The target was a 4Fe-4S ferredoxin from Chloroflexota, a member of a family of iron-sulfur proteins that transfer electrons. Its binding site was a patch of loops and helices, and the binder was a helical miniprotein of 72 residues.

Target sequence: MNGMLSVDAKKCMGCYACEIACKEVHGIPPEKLSWIKVVRSDAASSEAEKRGHYLLMVCVHCASPPCVEACPEGVIAQREDGIVLIDSADCTGCELCMEACPYGAIFFSEEDGVAFKCDLCLERVERELWPSCVQHCFAQAFCFEPVG

Starting binder: QLVEIMRAALVRHFGKYSDRAARRLMSMSDRELLSFRPQWSKAEDDETRRQILKDNLGMTDSDSDRLLRDMN

The two are predicted to dock like this:
Amino acid sequence: MNGMLSVDAKKCMGCYACEIACKEVHGIPPEKLSWIKVVRSDAASSEAEKRGHYLLMVCVHCASPPCVEACPEGVIAQREDGIVLIDSADCTGCELCMEACPYGAIFFSEEDGVAFKCDLCLERVERELWPSCVQHCFAQAFCFEPVG
Amino acid sequence: QLVEIMRAALVRHFGKYSDRAARRLMSMSDRELLSFRPQWSKAEDDETRRQILKDNLGMTDSDSDRLLRDMN
């Protein structure tokens, strides 16, 4: 049990609906990064079993988040409900949280000099709706387990 | 509305392989599209996936094989 969101990358078919949905719900312009990223991996080799060709860089809102421990400024915190948030306005740009995240799910804005990450669509989840990426994933590669 | 982001992404994705699939996806009701999704997500082999593509999107075996090859 790693977090509130689990990902089965083998199911991903690379349609990128989740990135588009993330931008739409957060008002992110098309030319900027979404708070999740899907990457096609051409380095995958043939094996006896099928293997997915996509890596989903998405925050799972860890039960024990290493990014919280890594932030020297204390701007990353886990809420009581398990959602892990970053206050990017107070971020100093040290990037230690990015190195600490095992999922590569913390991104950096070169323009603003700060880290940013998924907020699990907090506003939607508080209204008992699914995160937008989960709702729009055709392959159902995500499983969302709310606490409470 | 609810599934329009998903529909647009699917039209782009499957349309790379089949114009018929793209047209079918554009014409699907929200109910039909949401019925298609669990069939796809539960499929565990390419023979099942090929049949799902045929039944839901009208894809030929040739177009389906190109898509499935790219997924592997």

The site drew mainly on two stretches of the target, M13 to E24 and V134 to Q140. All the structures were predicted, and every verdict on binding came from scoring those modelled interfaces, with nothing measured.

## Candidate 1: H13F

The first change, H13F in the binder's first helix, was predicted to improve binding greatly. The histidine had rested against target M13 and C15 and made a hydrogen bond to the M13 backbone. Phenylalanine kept both neighbours but gave up that bond, and binder N72 also lost its backbone hydrogen bond to target H53. These sulfur-bearing residues apparently preferred a nonpolar ring. This became the running best.

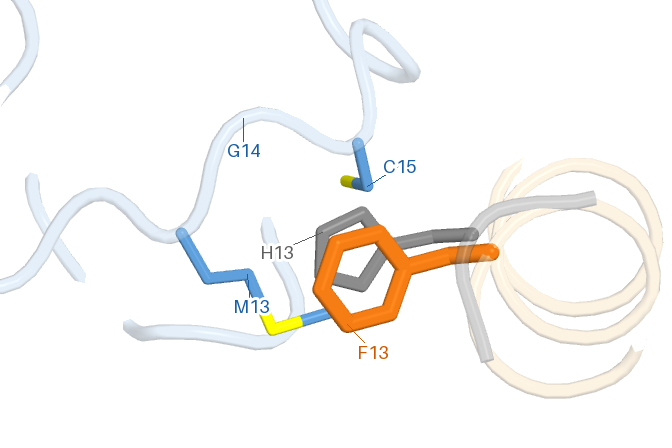
H13F, with the old side chain in gray, the new one in orange, and target M13, G14 and C15 in blue. Dashes in these pictures mark polar contacts in a single prediction; a bond that most other predictions lack is treated as absent in the text.

## Candidate 2: L10R

One turn earlier in that helix, L10R ranked far worse than the running best. Leucine had lain against target F138, whereas the arginine variant could not be placed reliably. Burying a charge in a hydrophobic contact was the likely problem, and leucine stayed.

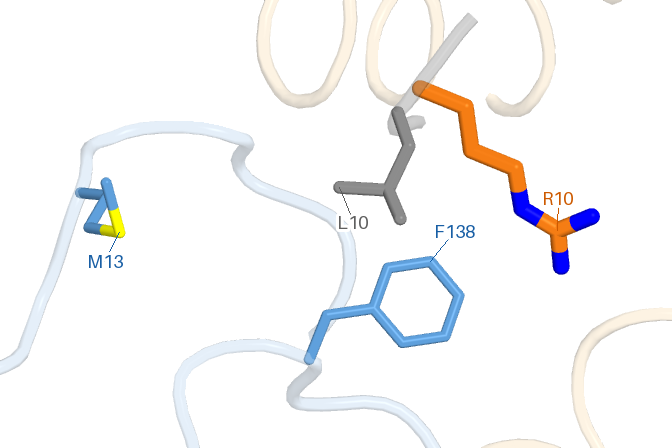
L10R beside target M13 and F138.

## Candidate 3: I5A

Predicted binding was stronger with I5A, also in the first helix. Isoleucine had touched target I20, A21, E24 and H136, and alanine kept all but E24. Perhaps the smaller group fitted more easily, or spared the charged glutamate a greasy neighbour. The change was carried forward with H13F.

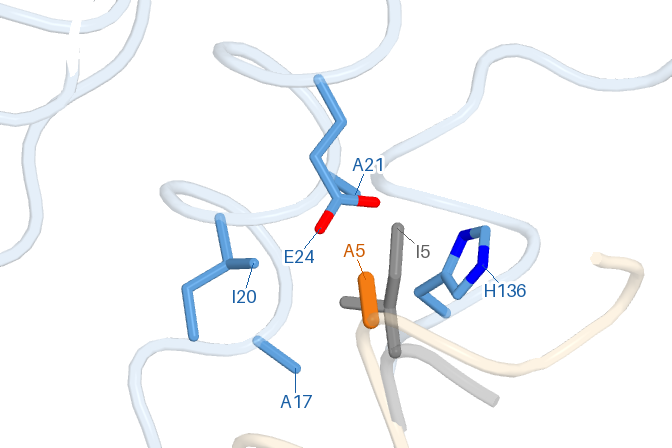
I5A among target A17, I20, A21, E24 and H136.

## Candidate 4: A9L

A9L was predicted to be severely damaging. Alanine, in the middle of the first helix, had nestled against target C15 and A17, but with leucine no dependable pose emerged. There was probably little room beyond a methyl group, and alanine was retained.

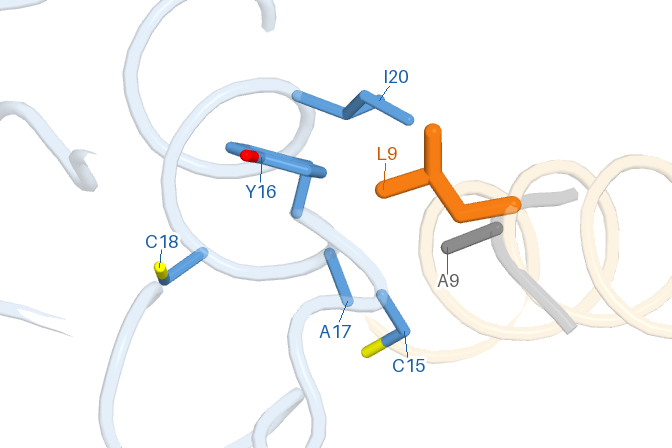
A9L laid onto the earlier pose, with target C15, Y16, A17, C18 and I20.

## Candidate 5: V3I

In the binder's opening loop, V3I was far inferior by the score. Valine had only grazed target H136, yet adding a single carbon left the binder's placement uncertain. The contacts did not explain so large a loss. The running best stood.

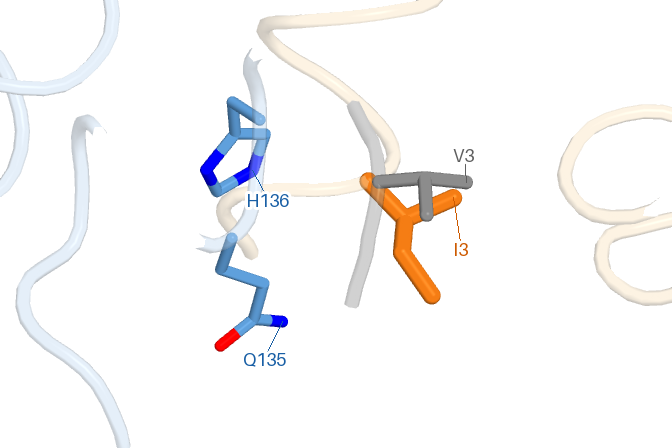
V3I overlaid on the earlier pose, near target Q135 and H136.

## Candidate 6: F14R

Back in the first helix, F14R made predicted binding much weaker. In the running best, this phenylalanine lay against both target M13 and F138. Arginine gave no convincing arrangement, plausibly because its charged tip suited neither hydrophobic partner, and it was dropped.

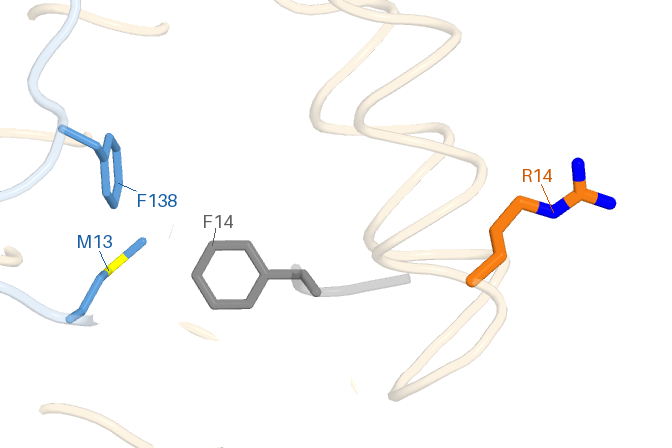
F14R laid onto the earlier pose, with target M13 and F138.

## Candidate 7: F13H

Restoring the original histidine with F13H ranked far worse. Binder F13 had by now covered target M13, G14 and C15, while histidine reached only M13, and the binder adopted a different pose. This supported the idea that the loop favored a nonpolar ring, and phenylalanine remained.

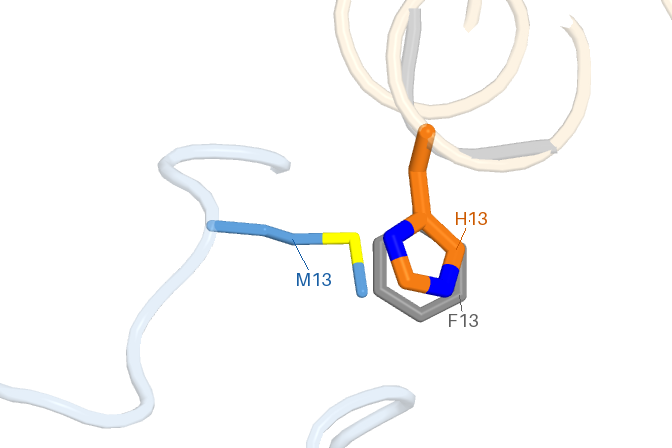
F13H beside target M13, with the old binder laid onto the new pose.

## Candidate 8: F14Y

F14Y was predicted to impair binding sharply. Tyrosine added just a hydroxyl to the ring that had met target M13 and F138, but the complex could no longer be modelled with confidence. That hydroxyl may have lacked space or a polar partner. The change was discarded.

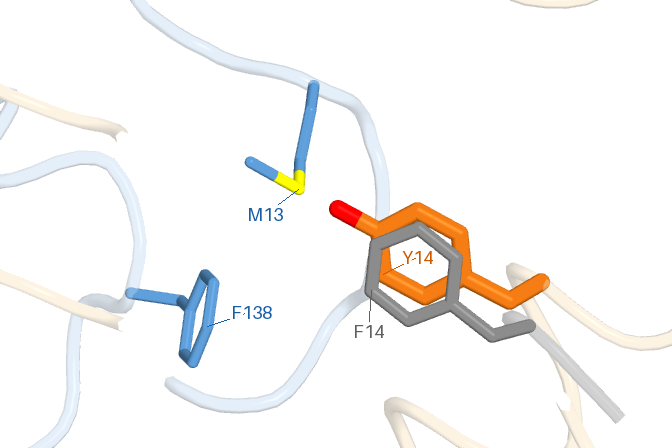
F14Y next to target M13 and F138.

## Candidate 9: R12E

Reversing a charge in the first helix, R12E, was far inferior by the score. Arginine had merely brushed target C15 and I20, and the glutamate variant had no trustworthy pose. Such light contacts offered little explanation, although a new negative charge might have been unwelcome near this generally acidic target. Arginine was kept.

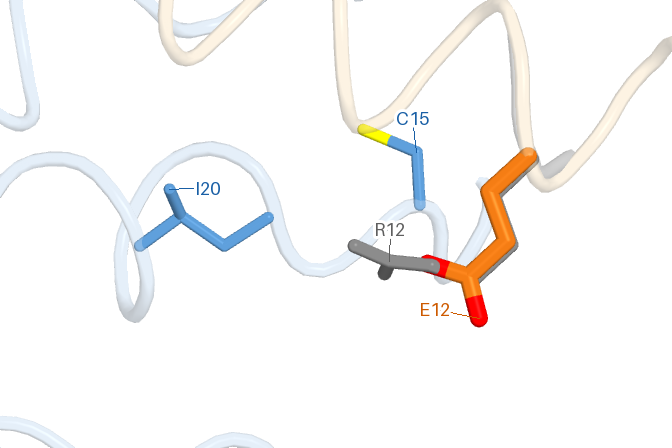
R12E superimposed on the earlier pose, with target C15 and I20.

## Candidate 10: F14H

With F14H, predicted binding was much weaker. Histidine offered target M13 and F138 a smaller, more polar ring than phenylalanine, and the binder found no reliable position. Aromatic character alone seemed insufficient, and the running best was unchanged.

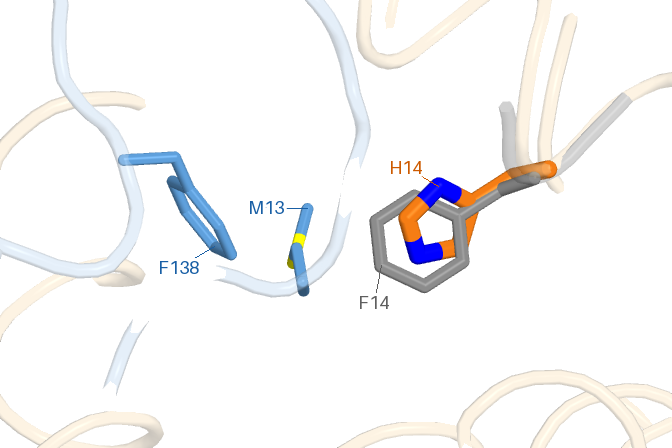
F14H overlaid on the earlier pose, beside target M13 and F138.

## Candidate 11: R37H

In the binder's third helix, R37H was predicted to be highly damaging. Arginine had formed hydrogen bonds to the backbone of target Q135 and C137 while lying along F138 and Q140. With histidine, the pose became uncertain. The shorter side chain presumably could not span that loop or donate the same bonds, so arginine stayed.

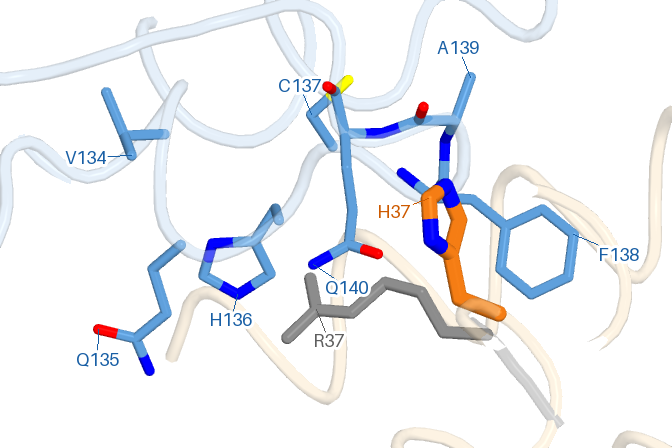
R37H laid onto the earlier pose, with target V134 through Q140.

## Candidate 12: F14L

F14L ranked far worse than the running best. Leucine was hydrophobic, like the ring that had touched target M13 and F138, yet it yielded no credible complex. Taken with arginine, tyrosine and histidine, this suggested that the position needed phenylalanine's size, flatness and nonpolar surface together. Binder F14 was retained.

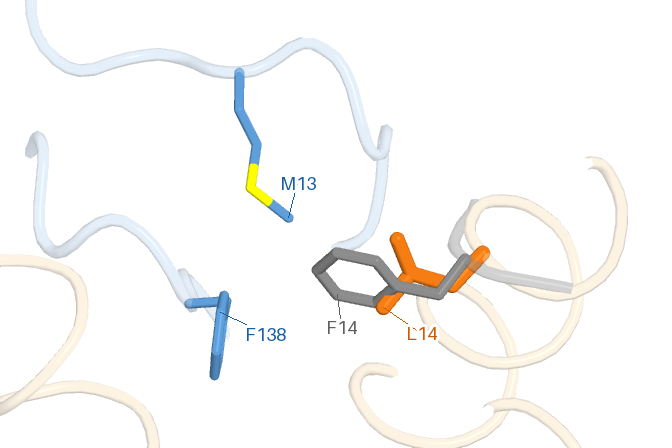
F14L superimposed on the earlier pose, near target M13 and F138.

## Candidate 13: D70M

In the binder's fifth helix, D70M was predicted to impair binding heavily. Aspartate had made glancing contact with target R40, and methionine found no consistent partner. A lost attraction between opposite charges may have contributed, but that faint contact hardly accounted for the size of the drop. The change was set aside.

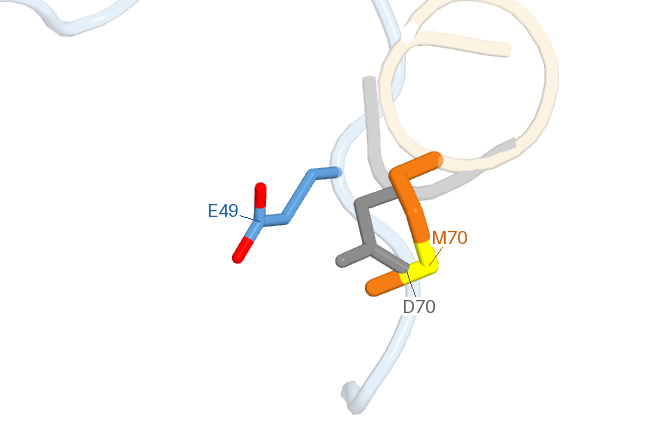
D70M shown with target E49.

## Candidate 14: A9W

Predicted binding was far weaker with A9W. Where alanine had fitted against target C15 and A17, tryptophan left the binder without a well-defined pose. As with leucine, crowding was the simplest reading, and alanine stayed.

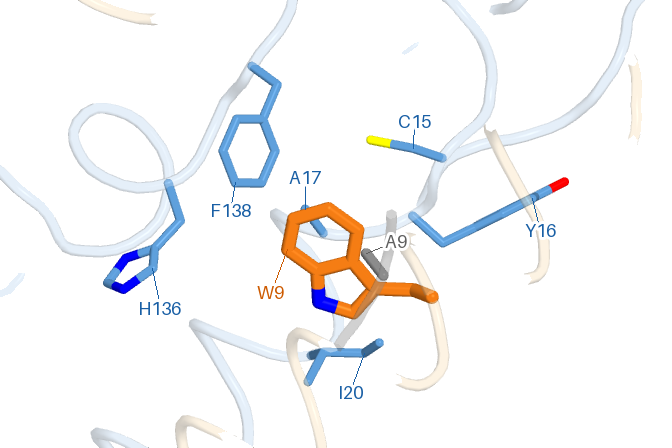
A9W among target C15, Y16, A17, I20, H136 and F138.

## Candidate 15: F13M

F13M was greatly inferior by the score. The binder's new methionine still touched target M13 and C15 but missed G14. Elsewhere, binder F14 lost target F138 and binder S41 lost target A139, while binder M71 gained target M13, and binder R49 no longer sat near the like-charged target R51. A flexible chain perhaps seated the helix less well than a flat ring, so phenylalanine was kept.

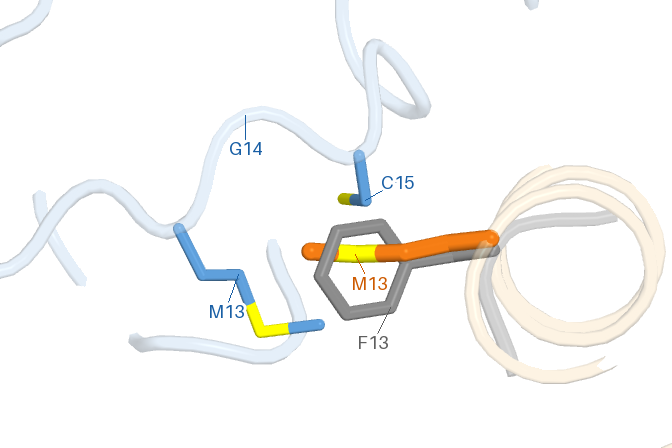
F13M beside target M13, G14 and C15.

## Candidate 16: V3Y

V3Y, in the opening loop, was predicted to be advantageous. Whereas valine had scarcely reached target H136, tyrosine lay against target Q135. The longer aromatic side chain may have reached a surface that the branched valine and isoleucine could not use. This candidate became the running best.

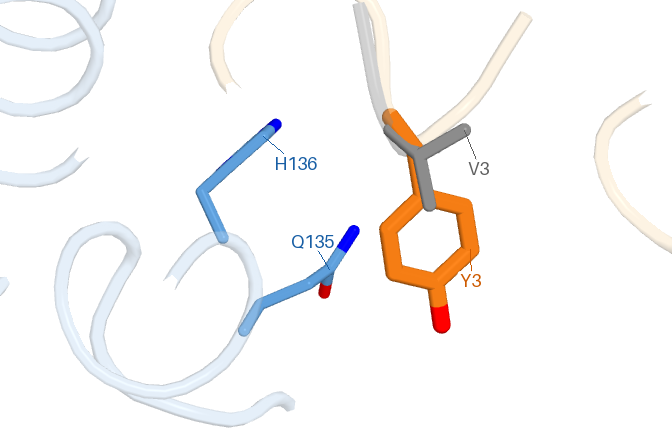
V3Y near target Q135 and H136.

## Candidate 17: L10I

L10I was predicted to be tolerated, ranking about level with the running best. Isoleucine met target F138 just as leucine had. Set beside the arginine result, this suggested that hydrophobicity mattered more here than exact branching. With no clear gain, leucine remained.

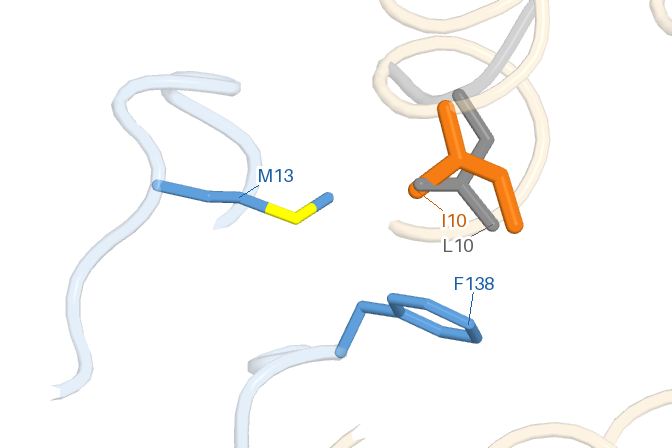
L10I next to target M13 and F138.

## What the predictions favored

The best design overall was candidate 16, which combined H13F, I5A and V3Y. It ranked far better than the start, and its interface was predicted with confidence.

Final binder: QLYEAMRAALVRFFGKYSDRAARRLMSMSDRELLSFRPQWSKAEDDETRRQILKDNLGMTDSDSDRLLRDMN

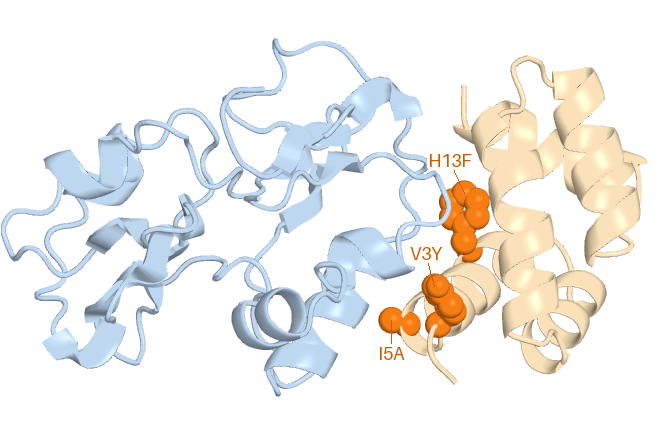
The whole final complex, with the target in pale blue, the binder in pale orange, and the side chains changed by V3Y, I5A and H13F as orange spheres.

The predictions favored a hydrophobic face built around target M13 and F138. Binder M6, L10 and F36 met F138, while F14 and W40 touched both residues. Phenylalanine was preferred over every alternative tried at binder positions 13 and 14, and position 10 accepted either leucine or isoleucine. Alanine was favored at binder positions 5 and 9, facing the target stretch from C15 to A21, and tyrosine at position 3, beside target Q135.

Polar contacts bordered that face. Binder R37 made hydrogen bonds to the target backbone at Q135 and C137, and appeared to need arginine's reach. Binder L2 made backbone hydrogen bonds to target Q135 and H136, and binder S41 bonded to target Q140, although these two, like binder M6, F36 and W40, were never varied.

The predictions disfavored bulk at binder position 9, a charge at 10 or 14, and polar or nonaromatic substitutes for the paired phenylalanines. They also penalized V3I, R12E and D70M, so even a residue that hardly met the target was not necessarily free to change.